Biochemist: The target is NADH dehydrogenase [ubiquinone] 1 alpha subcomplex subunit 2.

Its sequence is: MAAAAAIRGVRGKLGLREIRIHLCQRSPGSQGVRDFIEKRYVELKKANPDLPILIRECSDVQPKLWARYAFGQEKNVSLNNFSADQVTRALENVLSSKA

The starting minibinder is: NEFEKKFDVKAEIFEDKKGDKIKIIIYFNPDKSLKERFKTLRKLRKFLKEKYPNYKIIIEIFIDPKTKKLSKLIVQLIKKPN

Folding the sequences together gives this model.
């Protein structure tokens, strides 16, 4: 309840142009990202309908989050071994941040 | 095709001349719930690993902003070097 409500209320603002999420289809290190996508992604997308969010699964990658901002600025965060709650917090941080 | 029979989906399959790269576009039946579509994705992951063990598997996941459901998957299979 509380975790779902938190992601539901968070909007990307101020020059955030794109989010990319990479994960592995099977590895334990991506389990939190897979769980996040199944349980919480829809609420994130509802809060950010115009923000491109690209999700790609690969067979041999460590999970990572990229945020692209205006003026060519980018930020990335490893999501390896994160729980779904930790992934949520990482996404909230990126959505609320300036480059 | 095999994906359509096994997963109850619409699928388009594109293969290069050597079979080194295979692209599969999977469209979910609109009558399927979100829960059912994620179950299909989990089964698909297992099937692809079993059938294509020598391929790198890339799955792009598309969610329709209106329905909030998985709308399609684009699977790319790239044969691993020897």
């Amino acid at each position: 309840m509380a975790a779902a409500a938190a992601i539901r209320g968070v909007r990307g603002k101020l020059g955030l142009r794109e989010i990319r999420i990479h994960l592995c289809q099977r590895s334990p290190g991506s389990q939190g990202v897979r769980d996040f996508i199944e349980k919480r992604y829809v609420e994130l997308k509802k809060a950010n309908p115009d923000l491109p969010i690209l999700i790609r699964e690969c067979s041999d990658v460590q999970p990572k989050l990229w945020a692209r901002y205006a003026f060519g600025q980018e930020k990335n965060v490893s999501l390896n071994n994160f729980s779904a709650d930790q992934v949520t917090r990482a996404l909230e941080n990126v959505l609320s941040s300036k480059a | 095709n095999e994906f359509e029979k096994k997963f109850d989906v619409k699928a388009e399959i594109f293969e290069d001349k050597k079979g080194d790269k295979i692209k599969i576009i999977i469209y979910f039946n609109p009558d399927k719930s979100l829960k059912e579509r994620f179950k299909t994705l989990r089964k698909l992951r297992k099937f692809l690993k079993e059938k294509y063990p020598n391929y790198k598997i890339i799955i792009e996941i598309f969610i329709d902003p209106k329905t909030k459901k998985l709308s399609k998957l684009i699977v790319q299979l790239i044969k691993k070097p020897n």

Structural biologist: All structures here, and every verdict on whether a mutation helps, harms or leaves binding alone, are computed rather than measured.

Biochemist: Does binding survive I61V, in the binder's third strand, intact?

Structural biologist: The starting design has no reliable pose, so I61 has no assignable partners. But no, predicted binding weakens. The valine candidate cannot be placed either, leaving the cost of the shorter side chain unexplained.

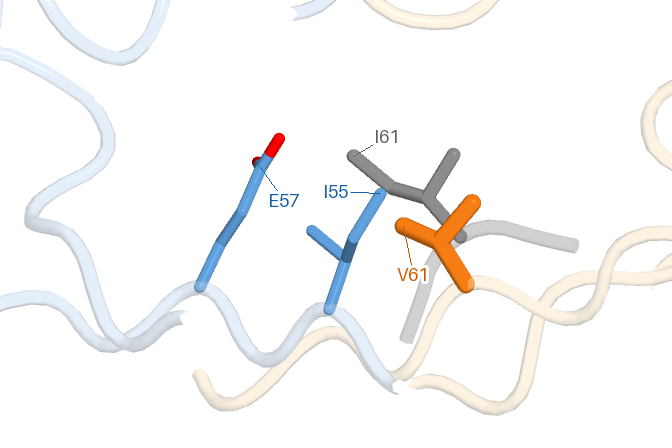
I61V near target I55 and E57, with the old side chain gray, the new one orange and target residues blue. The close-ups each come from a single predicted structure, whose polar contacts are dashed; some don't hold up in repeat predictions, and the text doesn't count them.

Biochemist: Briefly: L41N, in the binder's second helix, and binding?

Structural biologist: L41's contacts are equally uncertain, and the mutation impairs modelled binding. No clear pose emerges, though asparagine's poor fit to helices may contribute.

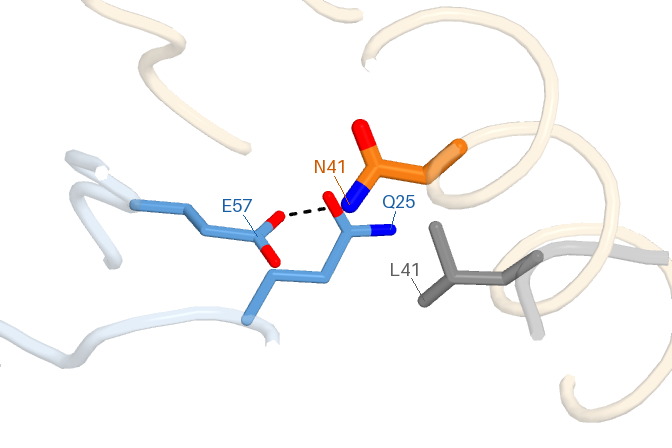
L41N, with target Q25 and E57.

Biochemist: Is L41R, putting a charge there, better, worse or the same as the baseline?

Structural biologist: Worse, by prediction, and still without a settled pose. Arginine suits helices, so perhaps both replacements suffer from losing leucine's hydrophobic packing.

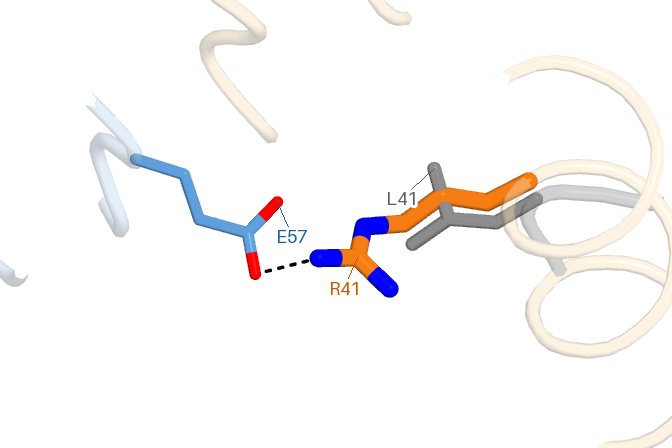
L41R near target E57, with the old binder laid onto the new pose.

Biochemist: Does the I59N candidate, changed in the third strand, bind more tightly than the baseline?

Structural biologist: I59 also lacks defined partners, and no, computed binding is weaker. Placement remains uncertain, but giving up a beta-branched residue could destabilize the strand.

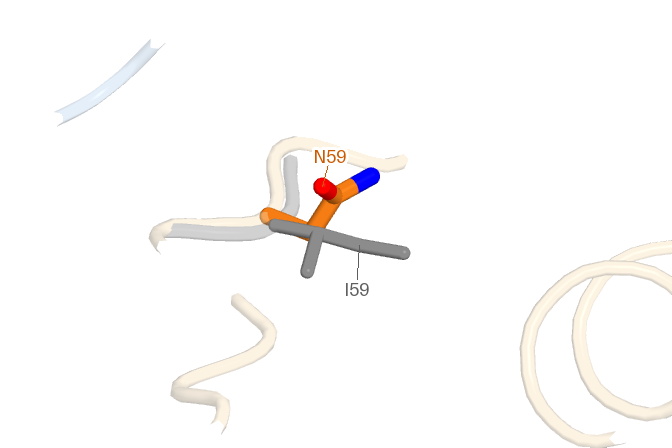
I59N, with the old binder laid onto the new pose and no target residue close enough to draw.

Biochemist: Consider I63F, at another strand position without assigned contacts. Does it raise, lower or preserve binding?

Structural biologist: It raises predicted binding greatly. The binder now takes a definite pose, with F63 against target Y41. The larger aromatic side chain probably supplies packing that isoleucine cannot. This becomes the baseline.

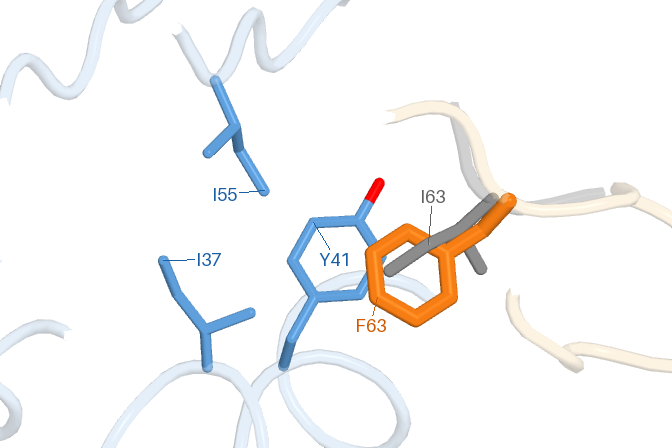
I63F among target I37, Y41 and I55.

Biochemist: Binder F38, in the second helix, rests on target I37 and E38. If the binder carried F38V, would binding get stronger?

Structural biologist: No, it is expected to weaken sharply, and the pose becomes unreliable. Valine is hydrophobic too, but presumably too short to cover that patch.

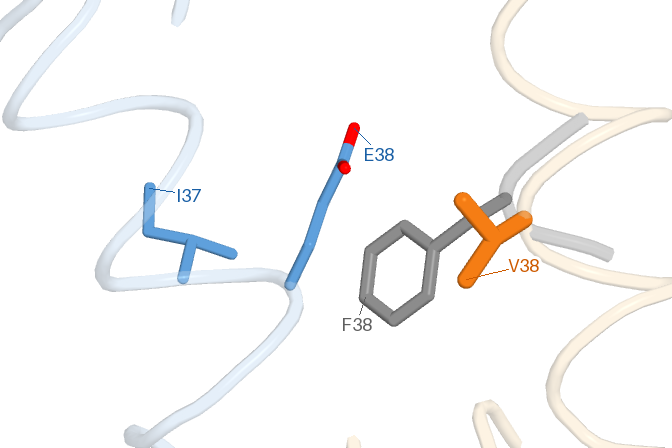
F38V beside target I37 and E38.

Biochemist: On that helix, R45 forms a salt bridge with target E57 and lies against target Q25 and R34, despite R34's like charge. Does binding survive R45Y intact?

Structural biologist: No, predicted binding falls steeply, with no dependable pose. Losing the salt bridge likely outweighs any relief from repulsion.

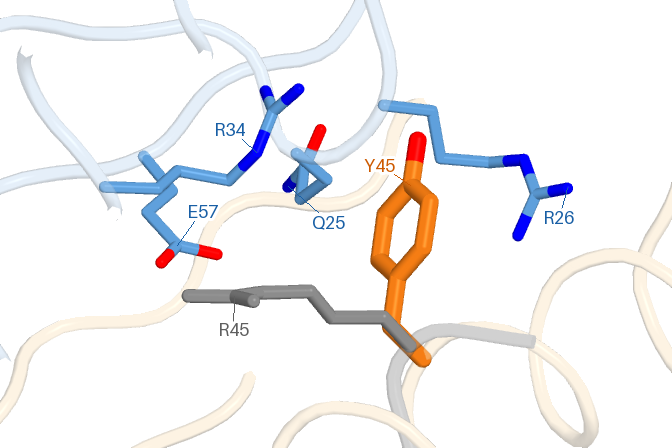
R45Y laid onto the earlier design's pose, with target Q25, R26, R34 and E57.

Biochemist: Binder E60, in the third strand, pairs with target R56, as binder R45 does with target E57. Briefly: R45Y+E60D and binding?

Structural biologist: The pair badly impairs it in the model. D60 keeps its salt bridge, but Y45 trades arginine's contacts for packing against target R26. Binder K49 and I57 also lose packing, against target R26 and Q25 respectively. Since R45Y is harmful alone, E60D need not be at fault.

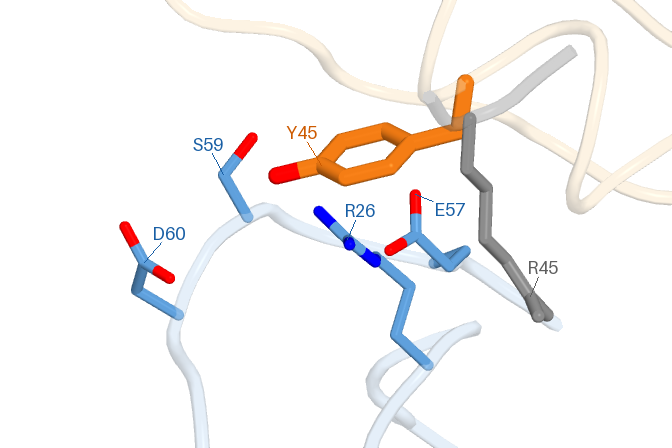
R45Y with target R26, E57, S59 and D60, the old binder laid onto the new pose.

Biochemist: Binder F63 sits against target Y41. Is F63Y better, worse or the same as the baseline?

Structural biologist: Worse, as computed. Y63 keeps that contact and adds target V42 and K45, while binder L34 also reaches V42. The hydroxyl may be costly to bury, and binder K49 now approaches the like charge of target R26. Touching more residues does not guarantee improvement.

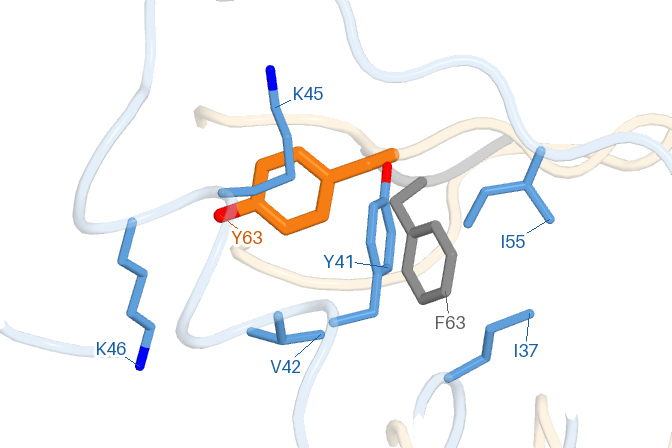
F63Y with target Y41, V42, K45 and their neighbours.

Biochemist: R45K keeps the positive charge that pairs with target E57. Does this candidate bind more tightly?

Structural biologist: No, predicted binding is far weaker, and the binder has no convincing placement. With tyrosine also failing, I infer that the site needs arginine's reach and flat, hydrogen-bonding guanidinium group, beyond charge alone.

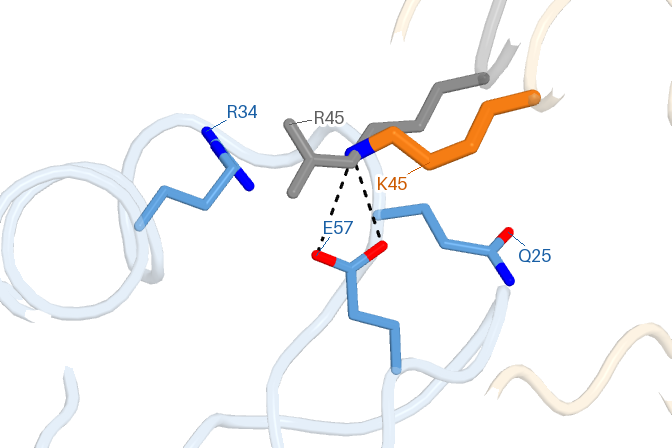
R45K near target Q25, R34 and E57.

Biochemist: Binder I61 shares a backbone hydrogen bond with target I55 and contacts both I55 and E57. Consider I61L. Does it raise, lower or preserve binding?

Structural biologist: It raises modelled binding and joins I63F in the baseline. L61 has the same partners, and the only addition is binder K49 nearing the positive target R26, so contacts don't explain the gain. Leucine's shape may simply fit better than isoleucine's or valine's.

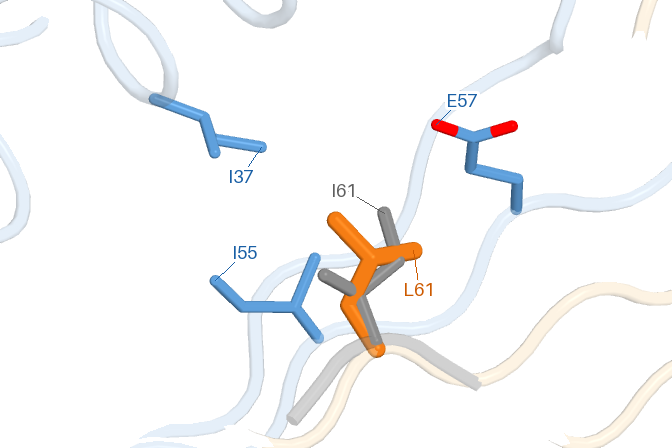
I61L among target I37, I55 and E57.

Biochemist: The backbone of binder I59 hydrogen-bonds to that of target E57. With I59Y, would binding get stronger?

Structural biologist: No, the prediction is a large drop, with no trustworthy pose. A bulky ring may crowd the place where the two strands meet.

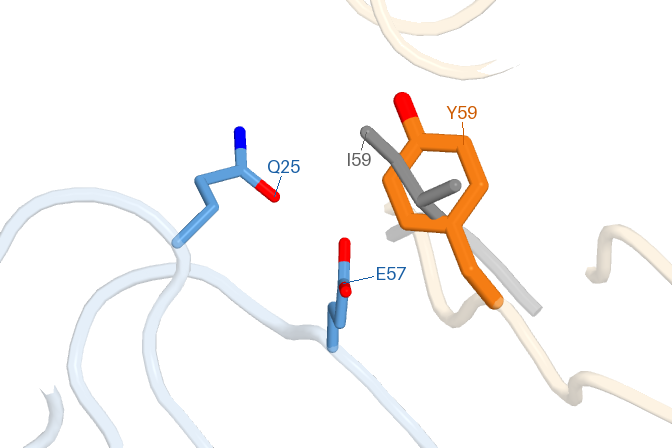
I59Y beside target Q25 and E57.

Biochemist: Binder L61 pairs with the backbone of target I55 and leans on I55 and E57. Does binding survive L61G intact?

Structural biologist: No, computed binding weakens greatly and the pose is no longer clear. Glycine removes the packing side chain and probably makes the strand too flexible to pair well.

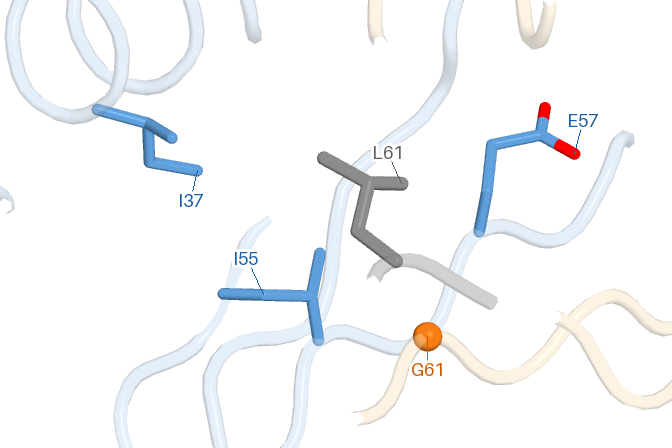
L61G with target I37, I55 and E57.

Biochemist: In the baseline, binder L41 only grazes target E57. Briefly: L41Y and binding?

Structural biologist: It severely impairs predicted binding, leaving placement uncertain. That marginal contact hardly explains it. Since asparagine and arginine also lose, leucine may help seat the helix against the binder's own strand.

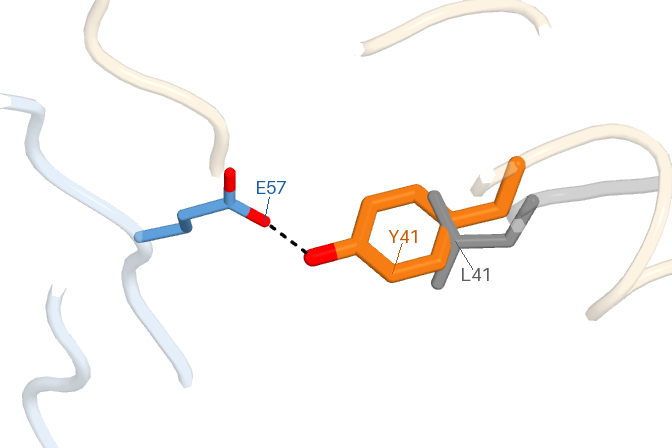
L41Y near target E57.

Biochemist: Binder K56, in the third strand, just brushes target S59. Is K56M better, worse or the same?

Structural biologist: About the same, by prediction. Methionine makes equally little contact, suggesting that the charge matters little here. The baseline keeps K56.

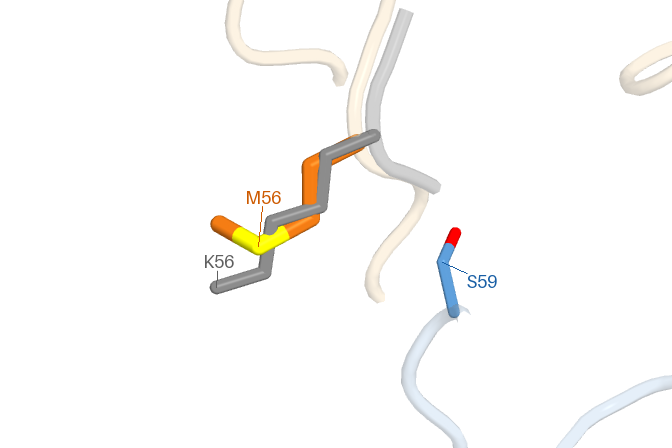
K56M beside target S59.

Biochemist: Binder K49, in the second helix, lies against target R26, positive beside positive. Does the K49F candidate bind more tightly?

Structural biologist: Yes, it is predicted to, and K49F is carried forward. F49 covers target Q25, R26 and S59, plausibly replacing repulsion with a broad packing surface. Nearby, binder K56 gains contact with target C58, and binder I59 with target E57. Binder I58 and F63 lose contact with target C58 and I55, respectively.

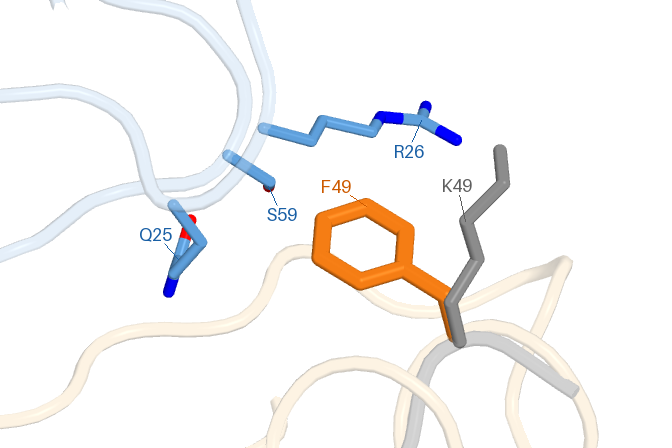
K49F among target Q25, R26 and S59.

Biochemist: Binder I59 now meets target E57 through both packing and a backbone bond, while binder K68, in a loop, touches target V42 and K46. Consider I59T+K68L. Does it raise, lower or preserve binding?

Structural biologist: It raises computed binding, and both mutations enter the baseline. T59 keeps the backbone bond and adds hydrogen bonds to target Q25 and E57. L68 contacts target V42, K45 and K46. Binder R45 gains packing against target R34, while binder E60 loses packing against target R56. Threonine may suit its polar neighbours, and leucine removes a positive charge near two lysines, but neither can be credited separately.

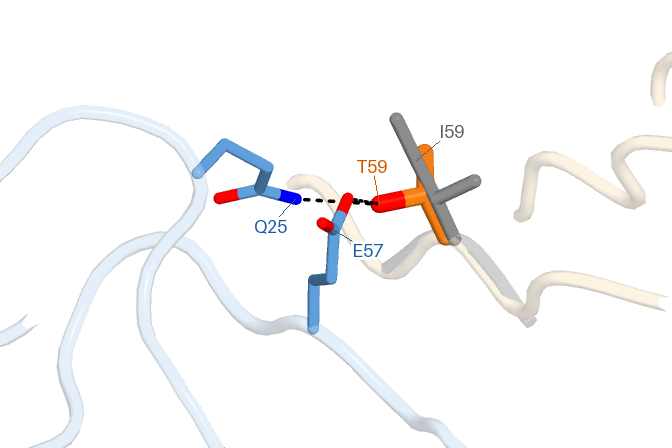
I59T with target Q25 and E57.

Biochemist: Given T59's hydrogen bonds to target Q25 and E57, would binding get stronger if the binder carried T59R?

Structural biologist: No, it is expected to weaken greatly. R59 keeps the backbone bond and forms a salt bridge with target E57, but threonine's additional hydrogen bonds go. Binder R45 and K56 also lose packing against target R34 and C58, respectively. Taken with asparagine and tyrosine, this suggests a need for a compact, beta-branched residue.

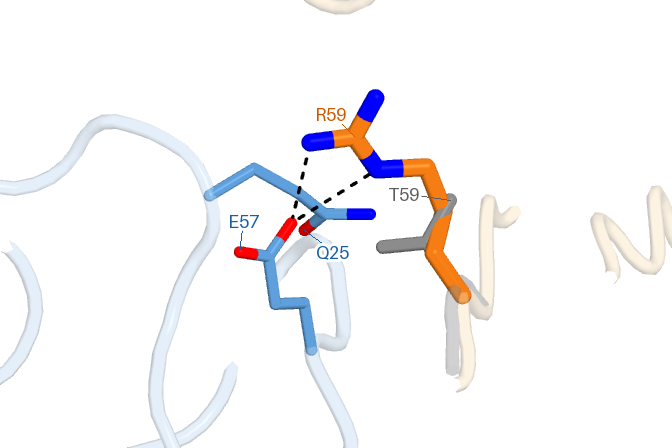
T59R near target Q25 and E57.

Biochemist: Binder F38 covers target I37 and E38, and binder F49 covers target Q25, R26 and S59. Does binding survive F38K+F49Q intact?

Structural biologist: No, modelled binding drops steeply, and no reliable pose remains. Removing both rings probably strips the helix of much of its packing, although each mutation's share is unknown.

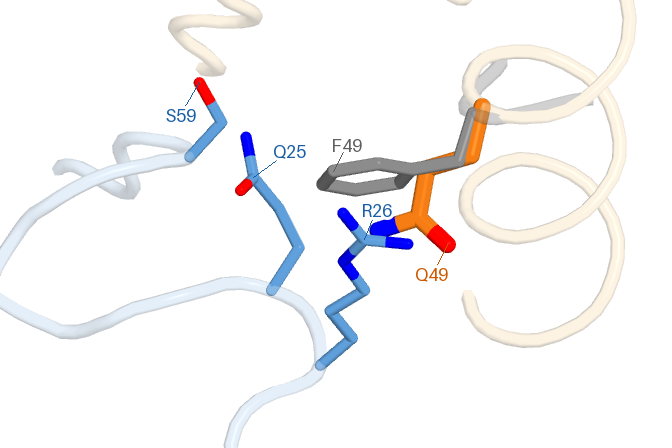
F49Q laid onto the earlier design's pose, with target Q25, R26 and S59.

Biochemist: Which candidate is best overall?

Structural biologist: The one carrying K49F+I59T+L61 in place of I61, together with I63F+K68L. Its predicted binding is far better than the starting design's, and its interface is modelled with confidence.

Its sequence is: NEFEKKFDVKAEIFEDKKGDKIKIIIYFNPDKSLKERFKTLRKLRKFLFEKYPNYKIITELFFDPKTLKLSKLIVQLIKKPN

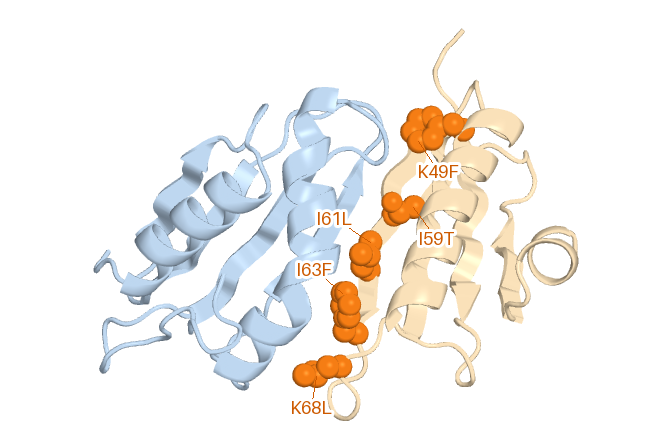
The final complex, target pale blue and binder pale orange, with side chains that differ from the start as orange spheres.

Biochemist: What does this target want from a binder?

Structural biologist: The predictions favor a strand that pairs with the target's, with binder I57, T59 and L61 bonding to the backbone of target S59, E57 and I55, respectively. Leucine does best at binder position 61. Position 59 seems to need a compact, beta-branched side chain, and position 63 favors phenylalanine against target Y41. Threonine at 59 is favored jointly with leucine at 68, which meets target V42, K45 and K46.

On the binder's helix, they favor phenylalanine at 38, over target I37 and E38, and at 49, over target Q25, R26 and S59. Arginine at 45 supplies a salt bridge to target E57, and leucine at 41 is worth keeping despite its marginal contact. Binder R42 also pairs with target E38, though no candidate tests it.

The predictions argue against shrinking binder residues 38 or 61, putting long or bulky side chains at 41 or 59, adding a hydroxyl at 63, or replacing R45, even with lysine.